User: What are the sequences, and how does the starting design sit?

Advisor: The target is ER membrane protein complex subunit 2, possibly just one domain: MAAAATATAAAADDEARLLRLEEQAEHGGGGAWEYLCLVRKLRARRPDPVLRIGLELLNNSSARSRLASEQWTLYEQVAVAAMDCQRLDVAKDCIGVLSKKFPGSARVGKFFWISA

The starting design is a 69-residue minibinder: MKSKKSSLKELLELAEYQYRFLLKLWRRLKRVSKSNGVSRKTIKWIFKEIRERIRIVKEEIKELKRILK

Predicted starting complex, target first:
């Protein structure tokens, strides 16, 4: 009983936080990456806001660059959302970027292979 | 300092992650391909790209597993 109630309350807190971050990010209040991370953590199915917020982040080159290696996770997340929204033009662009950057395994580059 | 074997295991994990991601894209594209109103040319291009990347990643996984044996 207490354990089930606690798990339900924690899930409600995560859902409330997700919706708050979504609203914040869509209105230019920051938190886009935090929102996208929370979507992945919760396995939430919110393709429309993920696509909008993700594209805005991808189009901001300085914000994207600050993600470093995590920017490729962003391209992956946006590609999936784009397919769910039937925006195949966006999905194609994301897949093209990922394919050009990682012609082998994604995020496995000559540097990681040789340096390791 | 990481050992060479530990670094190769990380590469294998990344390759297996990418394989799962490509399968996720493949399944979604198959679903979308049943829909009207989406470009048949774009669907074919994405299928071709995903198929080629799956081929590459599967070969890399096979080779990494062989080396780690």
């Amino acid at each position: 009983m207490a354990a089930a109630a606690t798990a339900t309350a924690a899930a409600a807190d995560d859902e409330a936080r997700l919706l708050r971050l979504e609203e914040q990010a869509e209105h230019g209040g920051g938190g886009a990456w935090e929102y996208l991370c929370l979507v992945r953590k919760l396995r939430a199915r919110r393709p429309d806001p993920v696509l909008r917020i993700g594209l805005e982040l991808l189009n901001n080159s300085s914000a994207r660059s600050r993600l470093a290696s995590e920017q490729w996770t962003l391209y992956e997340q946006v590609a999936v959302a784009a397919m769910d929204c039937q925006r195949l033009d966006v999905a194609k662009d994301c897949i093209g970027v990922l394919s050009k950057k990682f012609p082998g395994s994604a995020r496995v580059g000559k540097f990681f292979w040789i340096s390791a | 300092m990481k050992s060479k074997k530990s670094s190769l295991k990380e590469l294998l994990e990344l390759a297996e992650y990418q394989y799962r991601f490509l399968l996720k894209l493949w399944r979604r594209l198959k679903r979308v391909s049943k829909s009207n109103g989406v470009s048949r040319k774009t669907i074919k291009w994405i299928f071709k790209e995903i198929r080629e990347r799956i081929r590459i990643v599967k070969e890399e996984i096979k080779e990494l597993k062989r080396i780690l044996k």

Its first helix lies along the target's Glu76, Val80 and Met83. Its second runs from target Leu88 past Ile95 to the loop around Gly104. All structures and binding outcomes here are predictions, with no measured affinities behind them. This design is our initial reference, the best so far, which each round mutates.

User: Round one tries Tyr17Phe, Arg28Gln and Leu64His. What do they do?

Advisor: Tyr17 hydrogen-bonds to target Glu76, Arg28 lies against target Val80 and Met83 and salt-bridges to Asp84, and Leu64 has no stable partner. Computed binding drops sharply, and no reliable pose emerges. Losing the hydroxyl or the charge could be responsible.

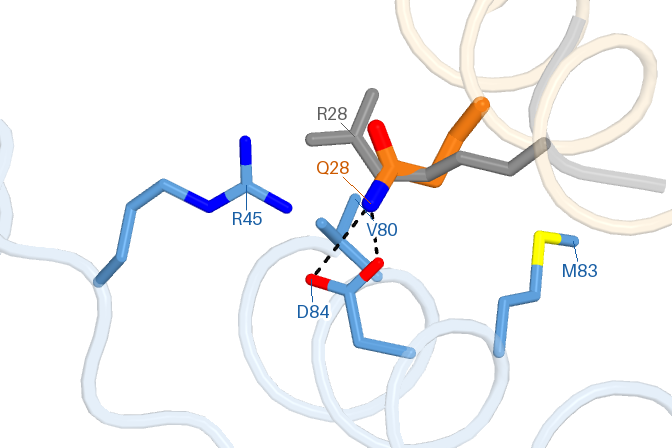
Arg28Gln, with the old side chain gray, the new one orange, and target Arg45, Val80, Met83 and Asp84 blue. In every panel, a dashed line is a polar contact in that particular model; some don't hold up in repeat predictions, and the text doesn't count them.

User: What about Val38Phe with Arg53Gln?

Advisor: Val38 touches target Leu88, while Arg53 meets target Ser99 and hydrogen-bonds to the Phe102 backbone. Predicted affinity is lower. Phe38 adds contact with target Gln86, but binder Ser35 loses its hydrogen bond there, and the shorter Gln53 hardly reaches the target. Either loss may contribute.

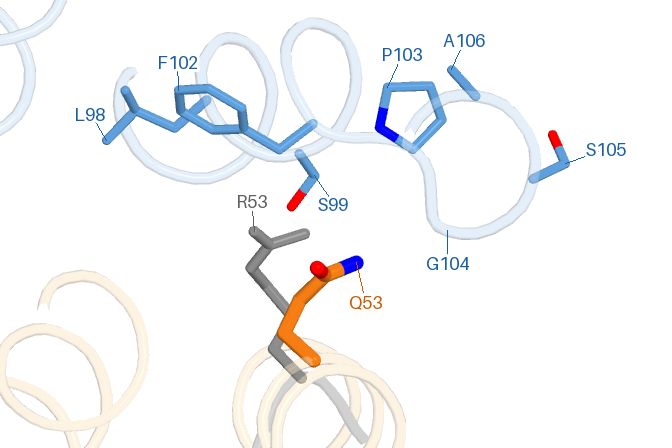
Arg53Gln beside target Ser99, Phe102 and Pro103.

User: And Lys24His, Arg31Trp and Ile56Leu?

Advisor: Lys24 rests on target Val80 and Ile56 on target Gly104, while Arg31 has no regular contact. The modelled interaction gets much weaker. His24 and Leu56 only graze the target and Trp31 finds no partner, suggesting looser packing on both helices.

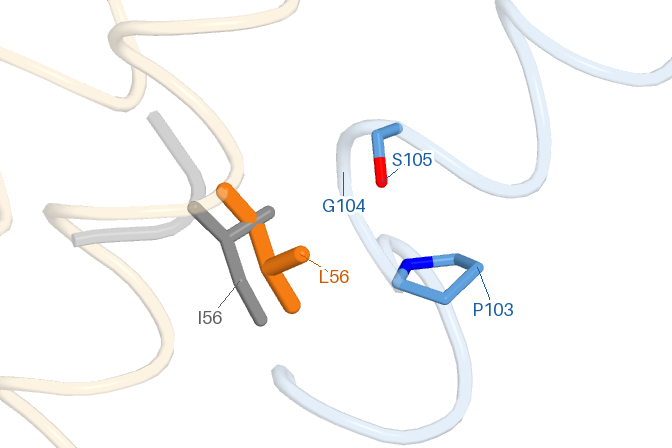
Ile56Leu near target Pro103, Gly104 and Ser105.

User: Suppose it's Lys24Ile and Ile56Ser?

Advisor: Starting from those same Val80 and Gly104 contacts, computed binding goes down. Ser56 hydrogen-bonds to the target Gly104 backbone, but Ile24 and binder Arg28 both fall away from Val80. Lysine's long stem may cover that patch better.

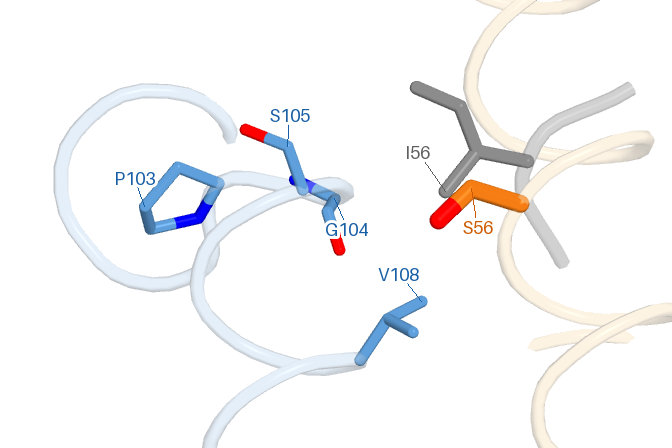
Ile56Ser with target Gly104 and its neighbours.

User: How do Leu11Phe, Leu25Glu and Arg28Lys fare?

Advisor: Leu11 touches target Val108, Leu25 nestles among target Ala79, Val80, Met83 and Ile95, and Arg28 pairs with Asp84. Predicted affinity is far lower, with no trustworthy placement. Burying glutamate among nonpolar residues is a likely cost, though the other mutations may share the blame.

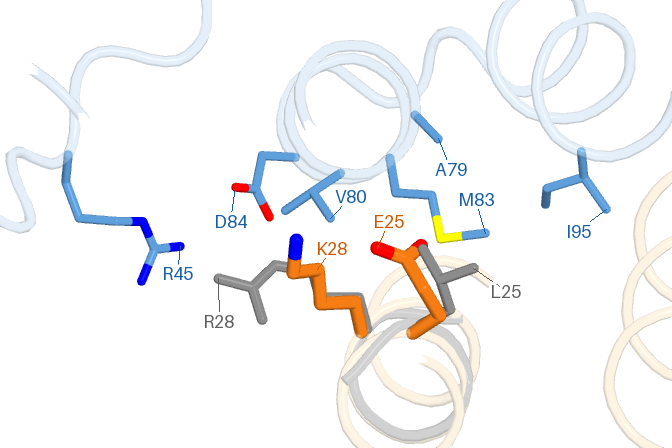
Leu25Glu and Arg28Lys, laid onto the earlier pose, with target Ala79, Val80, Met83, Asp84 and Ile95.

User: What happens with Ser7Met, Phe21Leu and Arg53Asn?

Advisor: Ser7 has no lasting contact, Phe21 spans target Glu76 and Leu98, and Arg53 reaches Ser99 and Phe102. The modelled interaction weakens greatly. Asn53 hydrogen-bonds to target Ser99, but the pose shifts, Leu21 trades Leu98 for Trp72, and binder Leu25 leaves Met83 and Ile95. The phenyl ring may help seat the helix.

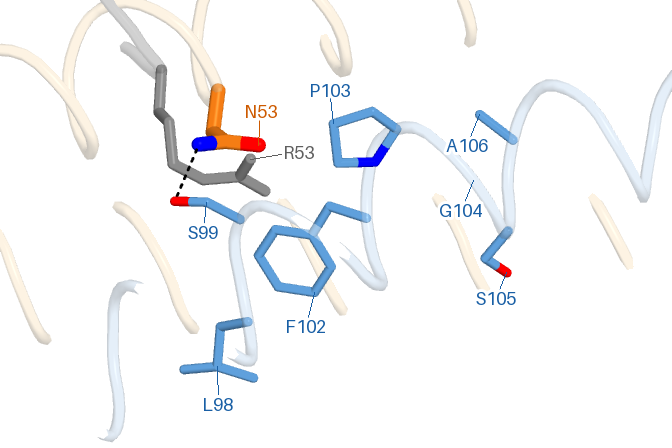
Arg53Asn beside target Ser99 and Phe102.

User: And Leu29Ile with Ser35Lys?

Advisor: Leu29 touches target Met83 and Leu88, and Ser35, in the binder's loop, hydrogen-bonds to target Gln86. Computed binding goes up, making this the reference. Ile29 keeps both partners, and Lys35 lies against Gln86. Binder Trp45 and Ile46 now reach target Ile95, and Arg53 bonds to the Pro103 backbone, so closer seating of the second helix may explain the gain.

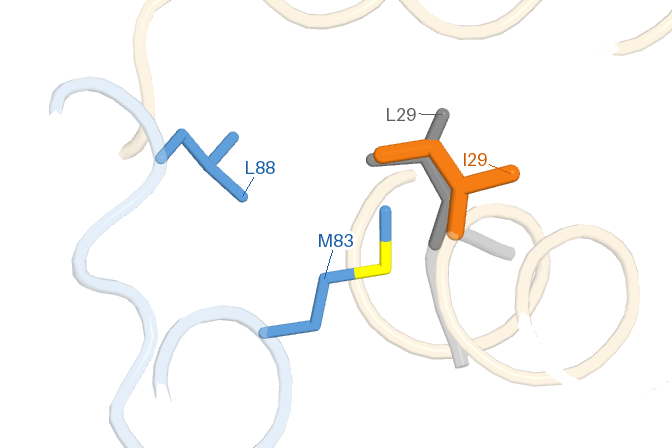
Leu29Ile against target Met83 and Leu88.

User: What do Gln18Met, Thr42Tyr and Glu60Asp do?

Advisor: Gln18 skims target Phe102 and Arg107, Thr42 touches Leu88 and Lys92, and Glu60 meets Gly104 and Val108. Predicted affinity falls steeply. Yet Met18 settles on target Phe102, Tyr42 adds Asp89, and Asp60 bonds to the Ser105 backbone. Binder Leu25 and Val38 lose Val80 and Leu88 respectively, but the contacts offer no clear explanation.

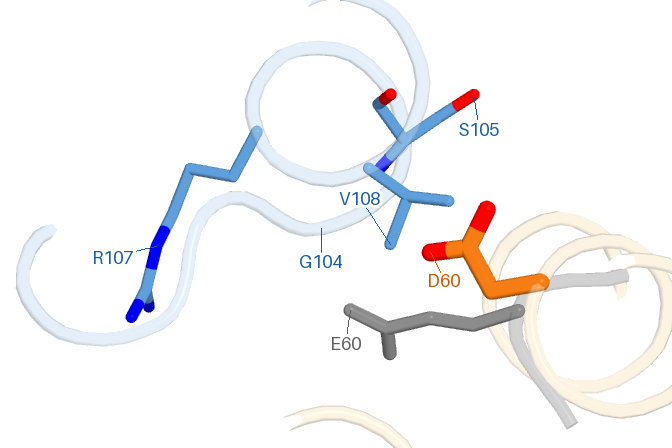
Glu60Asp near target Gly104, Ser105 and Val108.

User: How about Leu22Trp with Val38Phe?

Advisor: Leu22 has no consistent partner, and Val38 touches target Leu88. Computed binding is about level, so the reference stays. Trp22 reaches target Leu98, Ser99 and Phe102, and Phe38 adds Met83 and Gln86. However, the pose moves, pulling binder Tyr17 off Glu76 and Lys24 off Val80, so gains and losses may cancel.

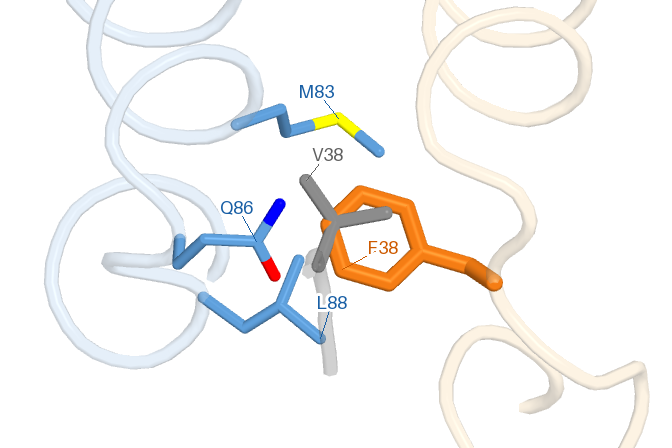
Val38Phe with target Met83, Gln86 and Leu88, the old binder laid onto the new pose.

User: And Arg53Gln with Glu63Lys?

Advisor: Arg53 bonds to the backbone of target Phe102 and Pro103, while Glu63 brushes Val108 and Phe112. Predicted affinity hardly changes. Gln53 loses those bonds, Lys63 has no partner, and binder Gln18 gains Phe102. The arginine seems dispensable here, so it may not explain round two's decline alone.

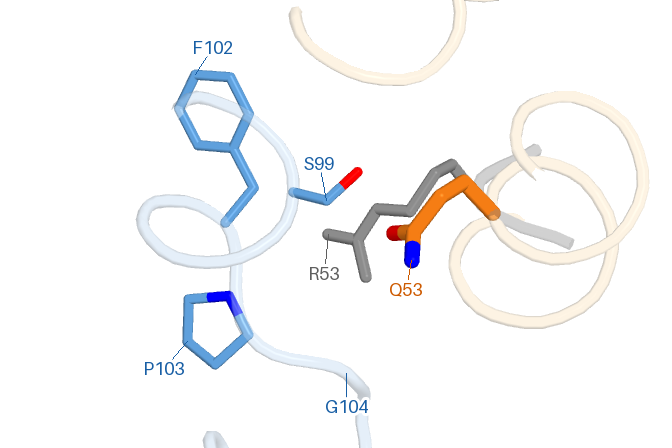
Arg53Gln beside target Ser99, Phe102 and Pro103.

User: What follows from Phe21Tyr and Trp45Met?

Advisor: Phe21 sits on target Glu76 and Leu98, and Trp45 on target Lys92 and Ile95. The modelled interaction becomes far weaker. In a shifted pose, Tyr21 hydrogen-bonds to Glu76 and swaps Leu98 for Lys101, while Met45 loses touch. The hydroxyl may draw the ring off its nonpolar partner, though losing tryptophan could also matter.

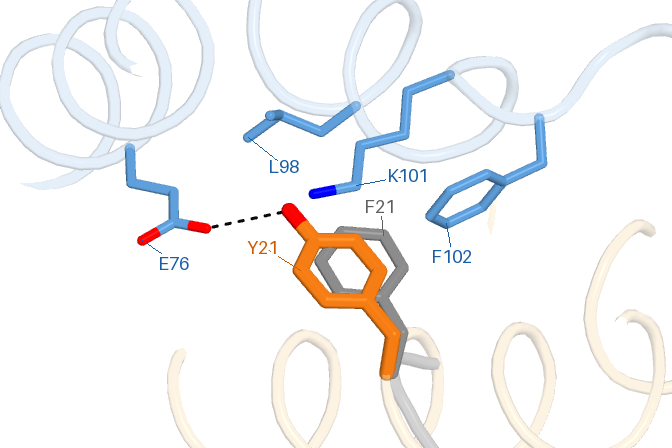
Phe21Tyr with target Glu76, Leu98 and Lys101, the old binder laid onto the new pose.

User: What about Leu8Phe and Arg28Phe?

Advisor: Leu8 touches target Phe111, and Arg28 bridges to target Asp84 despite the like charge of target Arg45 nearby. Computed binding plunges, leaving the pose uncertain. Glutamine, lysine and phenylalanine at 28 all accompany this result. That suggests arginine's reach and charged tip matter together, although it is never changed alone.

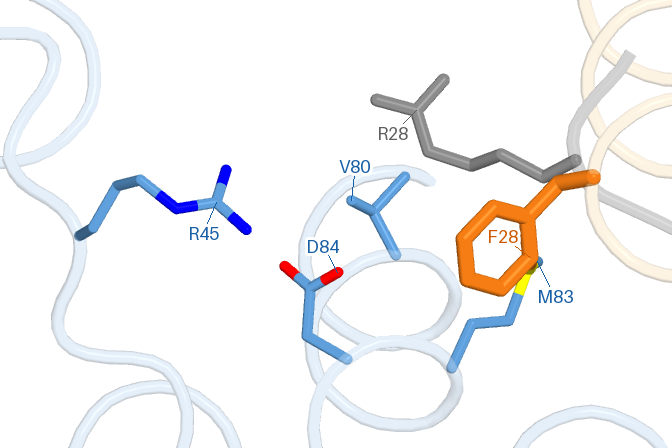
Arg28Phe with target Arg45, Val80, Met83 and Asp84.

User: And Leu22Trp, Ile29Leu and Glu60Asp together?

Advisor: Leu22 lacks a partner, Ile29 touches target Met83 and Leu88, and Glu60 meets Gly104 and Val108. Predicted affinity is higher, and this becomes the reference. Trp22 covers target Ile95 and Leu98, the restored Leu29 keeps Met83, and Asp60 bonds to the Ser105 backbone. Added nonpolar burial and that bond plausibly help, but both Trp22 and Asp60 appear earlier without a gain, so context seems to matter.

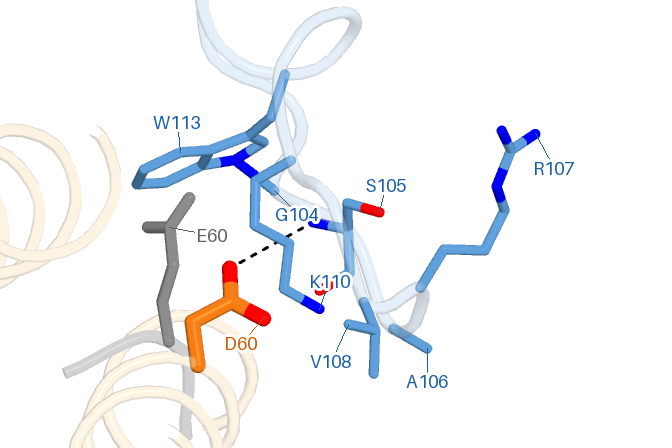
Glu60Asp near target Gly104, Ser105 and Val108.

User: How do Ile46Leu and Ile67Leu compare?

Advisor: Ile46 touches target Leu88 and Lys92, and Ile67 has no stable contact. The modelled interaction stays about as strong, and neither is kept. Leu46 retains both partners and Leu67 reaches target Phe112. Either isomer apparently fits at 46.

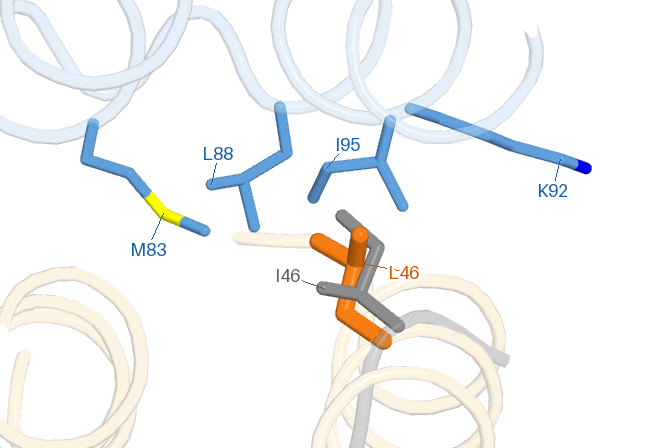
Ile46Leu among target Met83, Leu88, Lys92 and Ile95.

User: What if Ile46Leu comes with Phe21Leu?

Advisor: Ile46 has those same partners, and Phe21 spans target Glu76 and Leu98. Computed binding goes down heavily. Leu46 trades target Leu88 for Ile95, and Leu21 loses Leu98. Since Ile46Leu is tolerated in the previous round, the missing ring is the likelier cause.

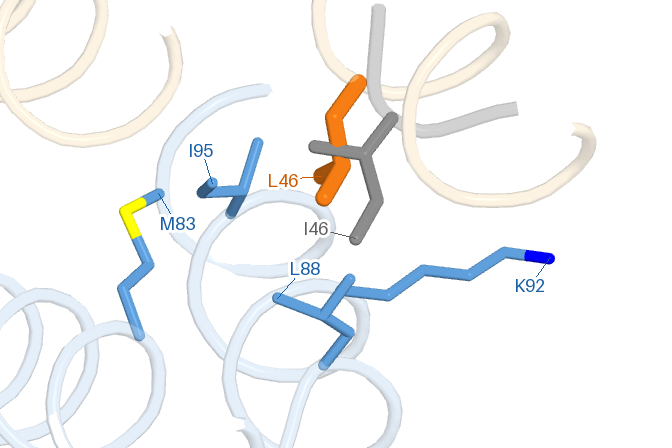
Ile46Leu with target Leu88, Lys92 and Ile95.

User: And Leu11Ala, Glu16Gln and Val32Ile?

Advisor: Leu11 now just grazes target Trp113, Glu16 has no partner, and Val32 touches Gln86 and Leu88. Predicted affinity is essentially unchanged. Ile32 exchanges target Gln86 for Met83, while Ala11 and Gln16 make little or no contact, which probably leaves them little influence.

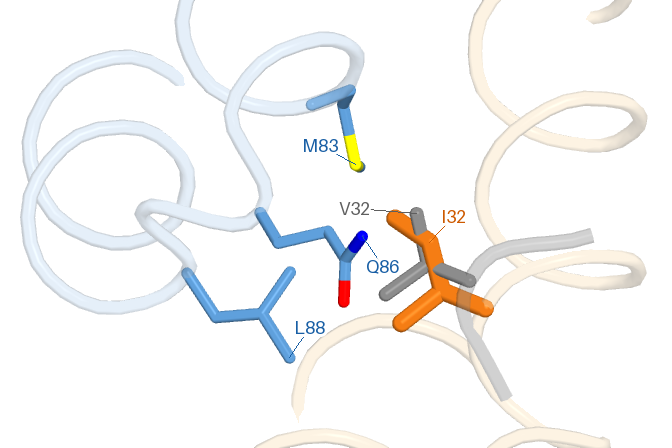
Val32Ile beside target Met83, Gln86 and Leu88.

User: What about Leu11Met with Phe21Ile?

Advisor: Leu11 is marginal at target Trp113, and Phe21 rests on Glu76 and Leu98. The modelled interaction is much weaker. Met11 reaches target Val108, but Ile21 misses Leu98 and binder Tyr17 leaves Glu76. Every replacement at 21 loses Leu98, suggesting the plain phenyl ring fits best.

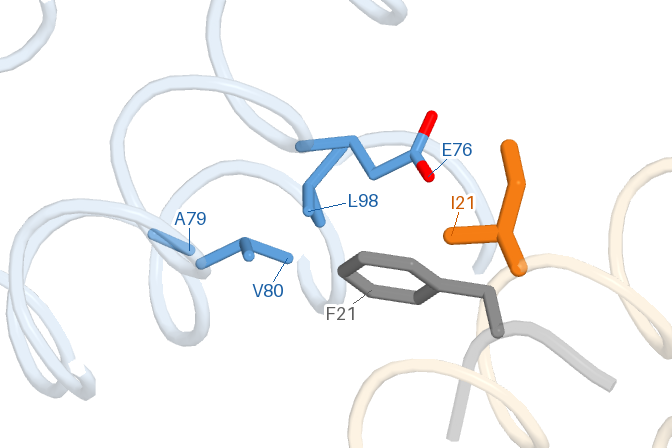
Phe21Ile with target Glu76, Ala79, Val80 and Leu98.

User: And Ala15Ser with Tyr17Asn?

Advisor: Ala15 has no regular partner, and Tyr17 hydrogen-bonds to target Glu76. Computed binding holds roughly steady, so the reference stands. Neither new residue keeps a target contact. Tyrosine's bond therefore looks optional, pointing further toward Arg28Gln in round one.

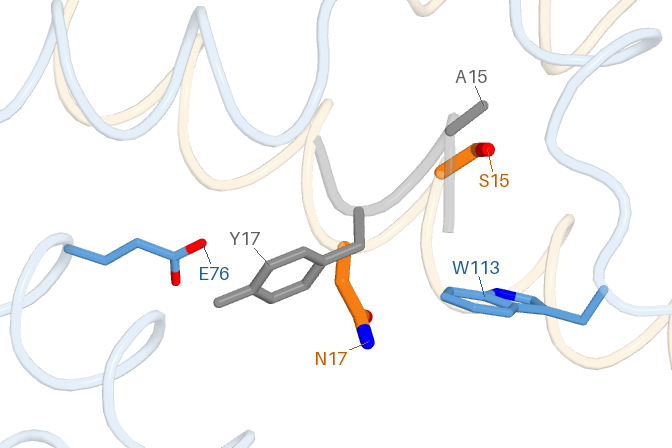
Tyr17Asn and Ala15Ser with target Glu76 and Trp113.

User: Which design comes out best?

Advisor: The one from round thirteen, carrying Leu22Trp, Ser35Lys and Glu60Asp: MKSKKSSLKELLELAEYQYRFWLKLWRRLKRVSKKNGVSRKTIKWIFKEIRERIRIVKEDIKELKRILK

Its predicted affinity is far higher than the starting design's, and its interface is modelled with confidence.

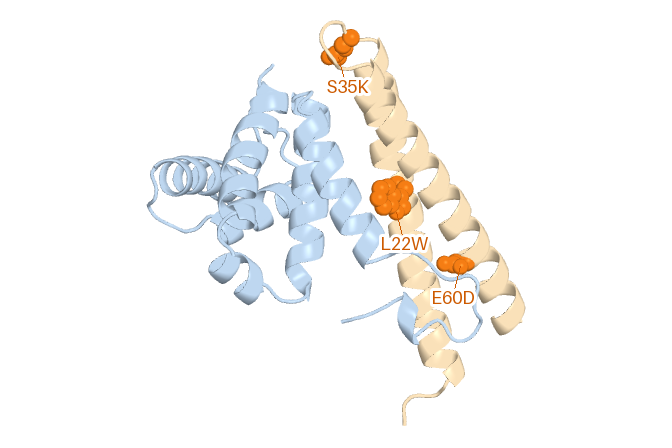
The final complex, with the target pale blue, the binder pale orange and side chains differing from the start as orange spheres.

User: So what does this target want from a binder?

Advisor: The predictions favor a largely nonpolar face on the first helix: phenylalanine at 21 reaching target Leu98, leucine at 25 among Ala79, Val80, Met83 and Ile95, and arginine at 28 pairing with Asp84. Aliphatic side chains at 29, 32 and 46 cover target Met83 and Leu88. The best design adds tryptophan at 22 over Ile95 and Leu98, lysine at 35 against Gln86, and aspartate at 60 bonding to the Ser105 backbone, though none is tested alone.

The predictions argue against replacing binder Phe21 or Arg28, or burying a charge at 25. More tentatively, they favor keeping Lys24, Trp45 and Ile56. Tyr17 and Arg53 appear more negotiable, and extra contacts seem to offer little when they displace the first helix.